The starting design was an antibody Fv modelled against a largely helical face of a bacterial DUF86 domain-containing protein. All three CDR loops of the heavy chain (HC) met the target, as did the first and third of the light chain (LC).

Target sequence: MNARRLRQLDYVGHMIDAIRLVHGYVEGTSREEFFADRKTQQAVILNILVLGEAATQLGNAYPEWAEQHSEVPWRSMRGMRNRLAHGYFEINLEVVWDTIKMSLPELEEKLAKVLHETPYREDL

Starting design: VH: QVQLVQSGAEVKKPGASVKVSCKAFGYTLTDYDTHWVRQAPGQGLEWVGWIDPEDGETNYAQKFQGRVTMTRDTSISTAYMELSRLRSDDTAVYYCARGLLFARRLDIWGQGTMVTVSS VL: DIQMTQSPSSVSASVGDRVTIACRASESIRSSLNWYQQRPGKAPQLLIYAAKSLESGVPSRFSGSGSGTDFTLTINSLQPEDFATYYCQQYIHPPPTFGGGTKLEIK

Backbone model:
């Protein structure tokens, strides 16, 4: 009989899933190939939006819990979601690519650690 | 060419305020975070605070709470840091720096602005 | 605040030498450590992020290692342009904090 996860951890799980989808979509893809591939761009951008939306909803619903996990850049994730939602006609693909290559691997590691170290719901 | 260009050196008396500007070239200001870091003469680096130029949200080191205000004007790609009630130990070079989203690292730095506070 | 301690505070070395600079955090920062290089009269420049990842355009003679509380920057085969001050910086928890710096001087 497994204990149920806290609702916050469901959001973390969704964030991790979105990051892993992005990694799969760009596996073996060069920067030049990514900039030429609109279908892959749109799939990646959707999952970065999902990532940012989950972070936003978690921060709104569980602000004290989010503060306890300040190693996760909650604010920056919300900011990226807002940028992509507001500027979808003029999305900066350089920023998207930089996010994929230089930010998401570390973020995934941090989120996975949070998921592993956070106890299951005890008041179920 | 990606760069940050800061306003010129300032000399102030204790109790005054200073406002330093930081203009972004070669990138869109709202796509990145802007940080401010200072360095007193002969000393190390000290983080002052951060602004998200997209919505103007800020976070300041506790030491500067109540004395620092960070703002931006996205129409001219410029971020600002204003420090009030200056003291002699605020004498430092003040840097702005671009922070990559999610990664909290400072990849592009301005040239620095010397602020001298003397009585 | 997480305190960052660098050692040594200065080191003298010759072109071609191998130099190692240490950085210790007052609590675990996992791998959330940056290294910056600051040449005299210039702004700092990002050198290494995530403890061991080289920033774009940084020569392969630079390497970073460590996790938890103990970190090392290594420079193999020093070049004239490497004589500078090096700072570590943690970014696991706000506020970000810097080490006191290590000045690398030519001998």
């Amino acid at each position: 009989m497994n204990a149920r996860r806290l609702r916050q951890l469901d959001y973390v799980g969704h964030m991790i899933d979105a990051i892993r989808l992005v990694h799969g979509y760009v596996e073996g893809t060069s920067r030049e190939e990514f900039f030429a591939d609109r279908k892959t761009q749109q799939a990646v951008i959707l999952n970065i939006l999902v990532l940012g939306e989950a972070a936003t909803q978690l921060g709104n619903a569980y602000p004290e819990w989010a503060e306890q996990h300040s190693e996760v850049p909650w604010r920056s994730m919300r900011g990226m979601r807002n940028r992509l939602a507001h500027g979808y006609f003029e999305i900066n693909l350089e920023v998207v690519w930089d996010t994929i290559k230089m930010s998401l691997p570390e973020l995934e590691e941090k989120l996975a650690k949070v998921l592993h170290e956070t106890p299951y719901r005890e008041d179920l | 060419q990606v760069q940050l260009v800061q306003s010129g050196a300032e000399v102030k008396k204790p109790g005054a305020s200073v406002k330093v500007s930081c203009k972004a070239f070669g990138y869109t200001l709202t796509d990145y975070d802007t940080h401010w870091v200072r360095q007193a003469p002969g000393q190390g680096l000290e983080w002052v605070g951060w602004i998200d130029p997209e919505d103007g949200e800020t976070n300041y080191a506790q030491k500067f709470q109540g004395r620092v205000t960070m703002t931006r004007d996205t129409s001219i790609s410029t971020a600002y840091m204003e420090l009030s009630r200056l003291r002699s130990d605020d004498t430092a070079v003040y840097y702005c720096a671009r922070g990559l989203l999610f990664a909290r690292r400072l990849d592009i730095w301005g040239q620095g602005t010397m602020v001298t506070v003397s009585s | 605040d997480i305190q960052m301690t660098q050692s040594p505070s200065s080191v003298s070395a010759s072109v071609g030498d191998r130099v190692t600079i240490a950085c210790r955090a007052s609590e675990s920062i996992r791998s959330s450590l940056n290294w910056y290089q600051q040449r005299p009269g210039k702004a700092p420049q990002l050198l290494i992020y995530a403890a061991k990842s080289l920033e774009s355009g940084v020569p392969s003679r630079f390497s970073g290692s460590g996790s938890g509380t103990d970190f090392t920057l290594t420079i193999n085969s020093l070049q004239p342009e490497d004589f500078a001050t090096y700072y570590c910086q943690q970014y696991i928890h706000p506020p970000p904090t810097f080490g006191g710096g290590t000045k690398l001087e030519i001998k």

Residues are numbered sequentially along each chain, and those without an HC or LC label belong to the target. Acidic side chains in CDR-H2 paired with R75, R78 and R83, the hydrophobic tip of CDR-H3 lay against M77, M80 and L107, and the light chain reached S70, E71, E106 and K113. All structures and outcomes described here were computed, and none was measured. Each mutant was compared with the parent sequence, the best design up to that point.

HC P53D with HC A103K had a strongly unfavorable effect on predicted binding. HC P53 had only grazed R83, and HC A103 had brushed M102 and S103. The mutant could not be placed reliably on the target, and such marginal contacts did not explain so large a loss.

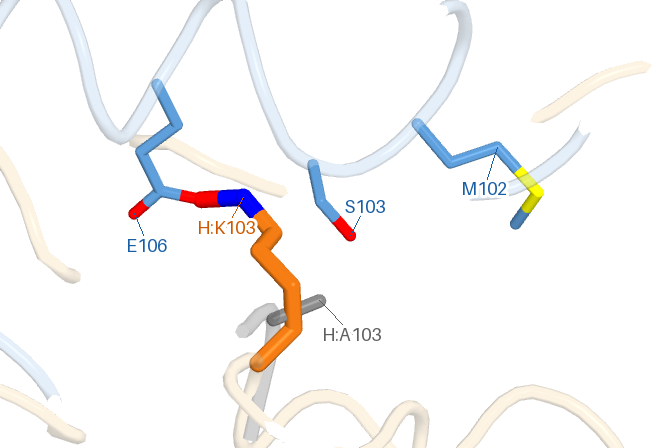
HC A103K is shown near M102, S103 and E106, with the old side chain gray, the new one orange and target residues blue. Each close-up shows one of several predicted models, with close polar atoms joined by dashes; only those that persist from model to model count as bonds in the text.

With HC F102I, predicted affinity improved. The phenylalanine in CDR-H3 had touched S76, M77, M80, T99, S103, L104 and L107, of which isoleucine kept S76, S103 and L107. Elsewhere, HC D33 replaced HC E57 in a salt bridge to R75, and LC S32 gained a hydrogen bond to E106. The smaller hydrophobic side chain may have let neighboring loops settle more favorably. This mutant became the parent sequence.

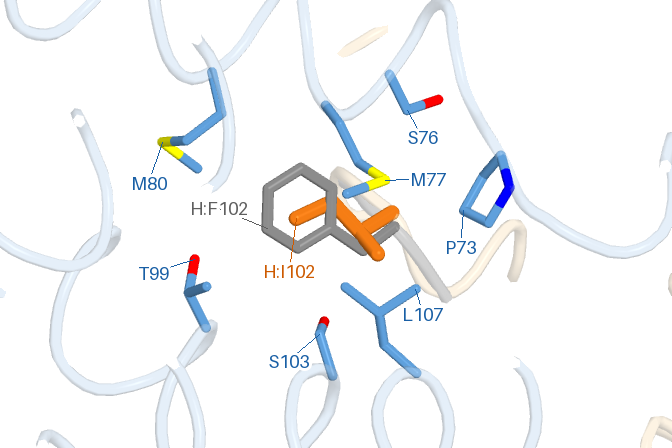
HC F102I is shown among S76, M77, M80, S103 and L107.

The mutant carrying HC L101G and HC R104V registered a loss in computed affinity. The leucine had rested on R83 and the arginine on P73, and no dependable pose emerged without them. Shortening both side chains plausibly removed support from CDR-H3, though their effects could not be separated.

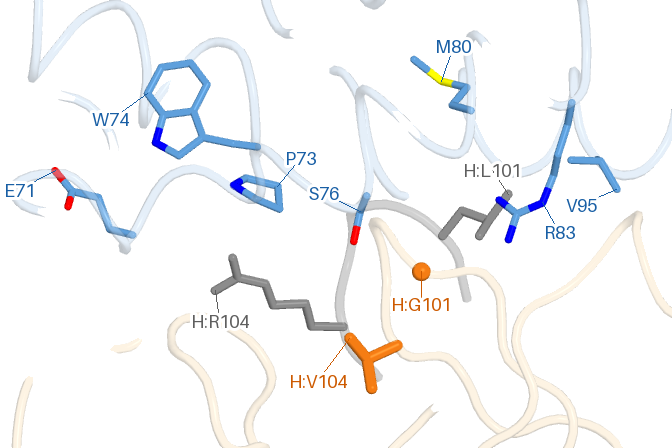
HC L101G and HC R104V are shown with P73, S76, M80 and R83.

The HC E54Y mutant showed better predicted binding. Glutamate had lain against R83 and hydrogen-bonded to H86, whereas tyrosine covered both N82 and R83, and nearby HC D52 gained packing against R75. An aromatic ring can lie flat on amide and guanidinium groups, which may have outweighed the lost hydrogen bond. The substitution was carried forward.

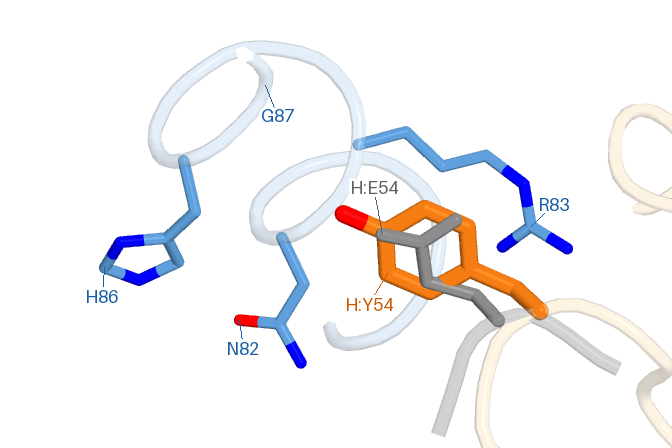
HC E54Y is shown beside N82, R83 and H86.

In the HC D52T mutant, the modelled association was far weaker than in the parent sequence. Aspartate had formed salt bridges with both R75 and R83, and with threonine no binding mode could be assigned confidently. A negative charge between these arginines therefore appeared central to the interface.

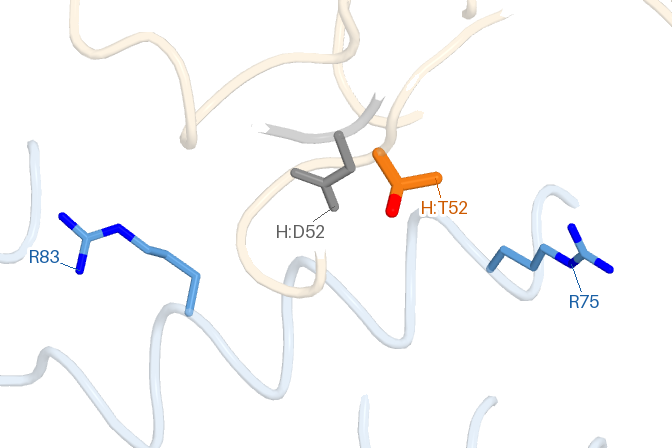
HC D52T is shown with R75 and R83.

The combined effect of HC D33E, HC Y54S and HC L100T was predicted to be unfavorable. HC E33 hydrogen-bonded to S76 instead of pairing with R75, HC S54 lost N82 and scarcely reached R83, and HC T100 gave up a faint contact with M102. HC D52 also lost its hold on R75, and HC L101 its backbone hydrogen bond to S76. Poorer engagement of the arginines was a likely cause, although no single substitution could be blamed.

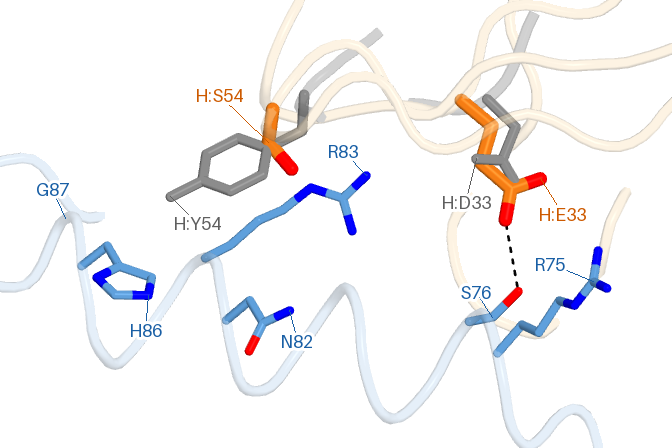
HC Y54S and HC D33E are shown with R75, S76, N82 and R83.

With HC T30Q and HC L101D, predicted affinity worsened. Their respective backbone hydrogen bonds, to R83 and S76, survived, but HC D101 exchanged the leucine's packing on M80 and R83 for a salt bridge to R83. That bridge may not have repaid the cost of stripping water from a carboxylate beside methionine, though the glutamine could also have contributed.

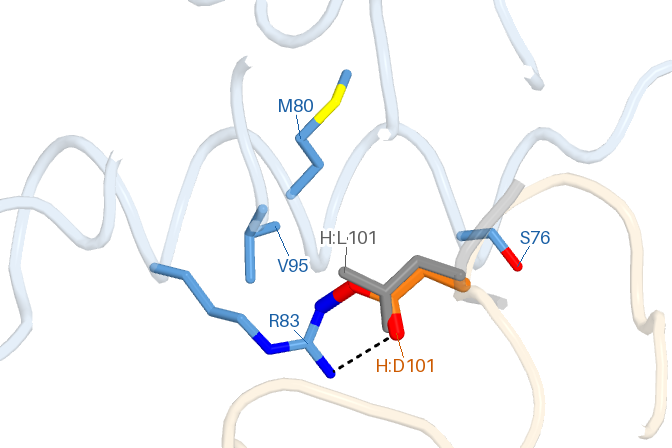
HC L101D is shown with S76, M80 and R83.

Mutant HC Y54T, assessed against the target, suffered a large loss in computed affinity. Threonine still touched R83 but no longer N82, and the salt bridge from HC D33 to R75 disappeared. A short side chain apparently could not replace the broad face of the ring.

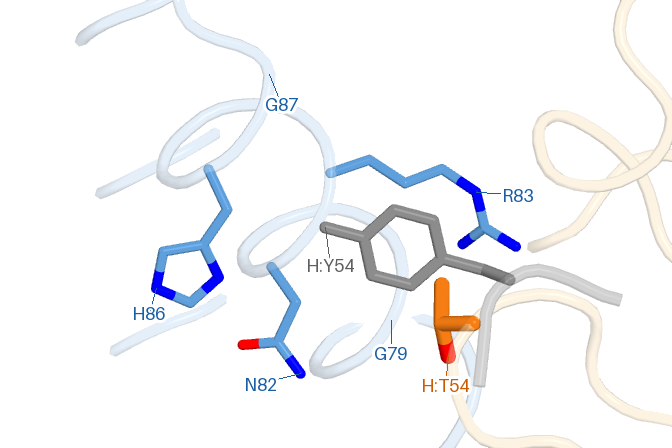
HC Y54T is shown near G79, N82, R83 and H86.

The HC D31E mutant showed poorer predicted binding. Glutamate preserved the packing on N92 and V95 but not the hydrogen bond to N92, and HC R105 lost its hydrogen bond to the M102 backbone. Since the charge was unchanged, the extra methylene probably spoiled the bonding geometry.

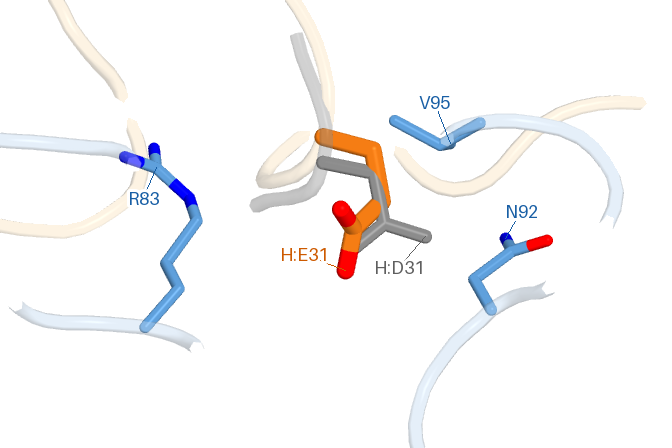
HC D31E is shown with R83, N92 and V95.

In the HC D33G mutant, binding was expected to be weaker than in the parent sequence. The salt bridge to R75 vanished, along with the packing of HC W50 and HC D52 on R75 and of HC R104 on P73. Glycine thus seemed to loosen the surrounding interface as well.

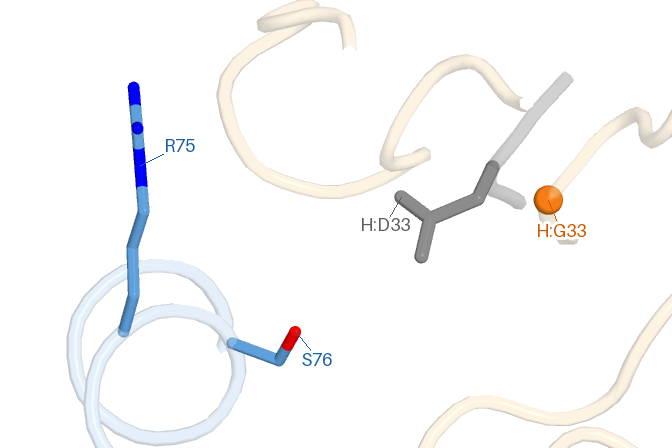
HC D33G is shown beside R75 and S76.

HC E57Q with LC S32R was strongly unfavorable for predicted binding. HC E57 had leaned on R75 and paired with R78, while LC S32 had hydrogen-bonded to E106. No trustworthy pose was obtained, so the cause remained uncertain: neutralizing the acid, crowding the serine's site, or both could have been responsible. The parent sequence still carried only HC F102I and HC E54Y.

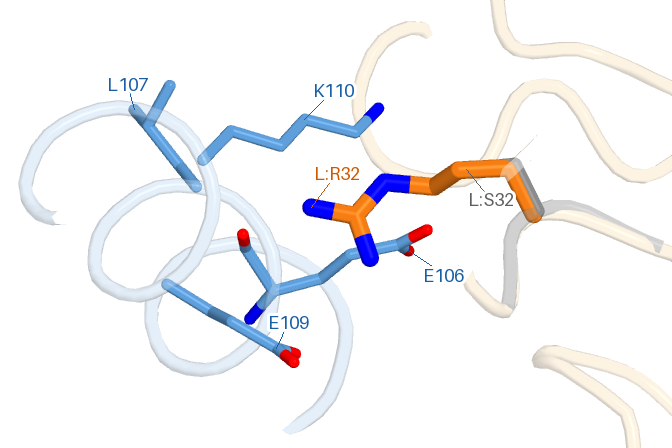
LC S32R is laid onto the earlier design's pose, near E106, E109 and K110.

With LC R30L and LC I92Y, predicted affinity improved greatly. LC R30 had paired with E117 but sat close to the like charge of K113, whereas leucine lay along E109, K110 and K113. LC Y92 kept the isoleucine's contact with E71 and added K110. HC L100 gained packing on D98, although HC D33 lost its bridge to R75 and HC R104 its packing on P73. Relieving repulsion and covering the lysines' aliphatic stems may together have produced the gain. Both substitutions were retained.

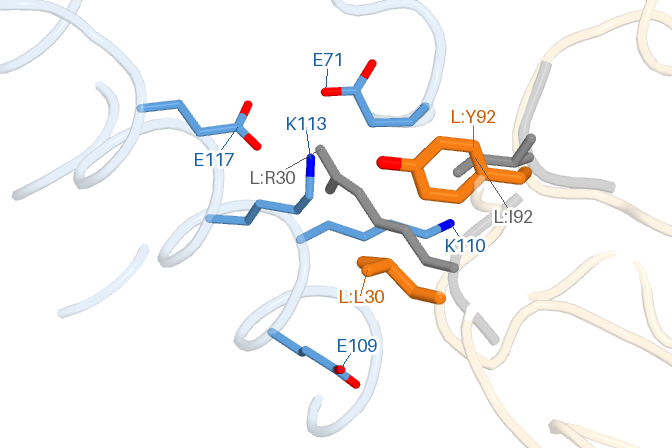
LC R30L and LC I92Y are shown with E71, E109, K110, K113 and E117.

The mutant combining HC W50R and LC P94Y gave a loss in computed affinity. Tryptophan had rested against R75 and proline against S70, but their replacements only skimmed those residues. The hydrogen bond from LC S32 to E106 and the packing of LC H93 on S70 also disappeared. A positive charge beside R75 was a plausible liability, as was losing proline's rigidity.

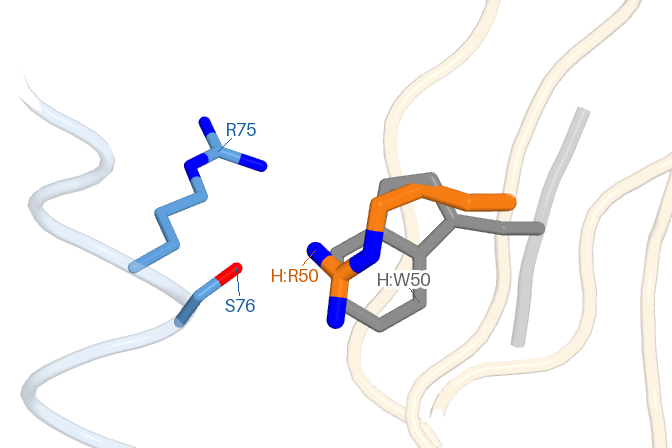
HC W50R is shown with R75 and S76.

The mutant bearing HC A103G, HC R104Q and LC Y92F showed better predicted binding. Glycine touched S103 more lightly than alanine had, glutamine gave up the arginine's slight contact with S76, and phenylalanine held E71 and K110 without the hydroxyl. HC I102 gained a backbone hydrogen bond to S103, while HC L100 lost its packing on M102. A small rearrangement of CDR-H3 may have helped, but no substitution was isolated. All three entered the parent sequence.

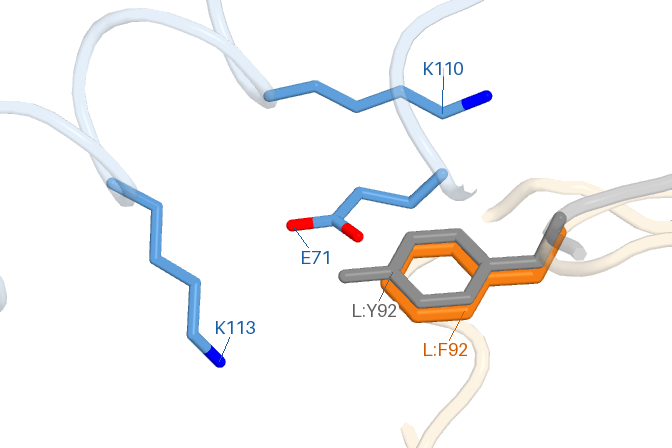
LC Y92F is shown with E71, K110 and K113.

In the mutant with HC Y54W and HC G103R, the modelled association was weaker than in the parent sequence. Tryptophan kept N82 and R83 and added H86. Arginine spread over M102, S103 and E106, hydrogen-bonding to the M102 backbone and pairing with E106, and HC D31 gained contact with V95. However, the backbone hydrogen bond from HC I102 to S103 was lost. That loss may have mattered, but the otherwise richer contacts did not explain the result.

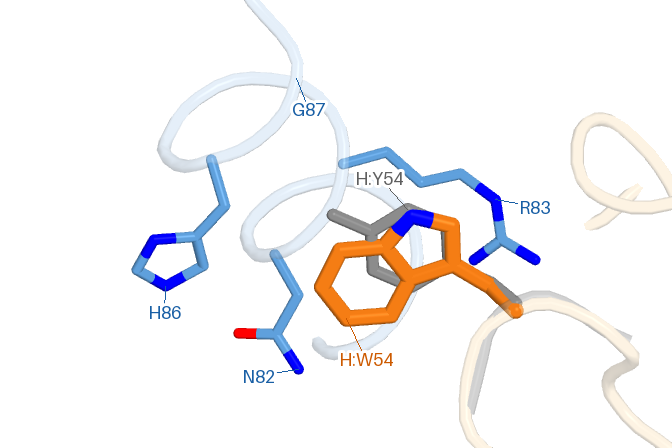
HC Y54W is shown beside N82, R83 and H86.

The best design overall carried HC E54Y, HC F102I, HC A103G, HC R104Q, LC R30L and LC I92F. Its interface was modelled with confidence, and it was predicted to bind far better than the starting design.

Final design: VH: QVQLVQSGAEVKKPGASVKVSCKAFGYTLTDYDTHWVRQAPGQGLEWVGWIDPYDGETNYAQKFQGRVTMTRDTSISTAYMELSRLRSDDTAVYYCARGLLIGQRLDIWGQGTMVTVSS VL: DIQMTQSPSSVSASVGDRVTIACRASESILSSLNWYQQRPGKAPQLLIYAAKSLESGVPSRFSGSGSGTDFTLTINSLQPEDFATYYCQQYFHPPPTFGGGTKLEIK

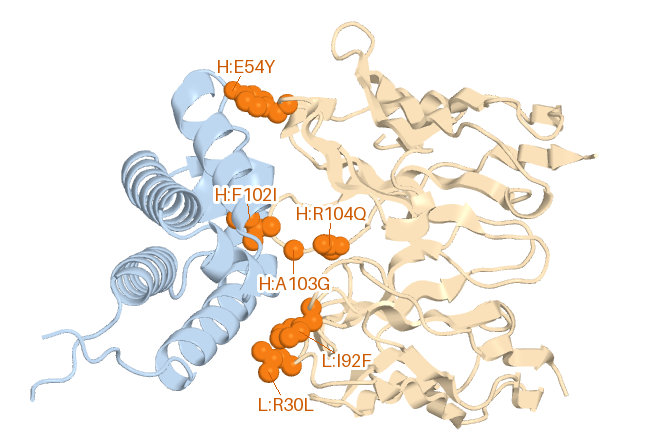
The final complex is shown with the target pale blue, the binder pale orange and side chains that differ from the start as orange spheres.

Taken together, the predictions favored a binder that met R75, R78 and R83 with acids, most clearly HC D52 and probably HC E57, flanked by the rings of HC W50 and HC Y54. Aspartate was also preferred at HC positions 31 and 33, even though the HC D33 salt bridge did not persist. In CDR-H3, they favored a compact hydrophobic tip, HC L101 and HC I102, against M77, M80 and S103. On the light chain, nonpolar LC L30 and LC F92 suited the surface around K110 and K113, while LC S32 and LC Y91 supplied hydroxyls to E106. The clearest changes to avoid were removing the charge of HC D52 and shrinking HC Y54. On the weaker evidence of combined substitutions, the predictions also disfavored charged side chains at HC positions 101 and 103, and arginine at HC position 50 or LC positions 30 and 32.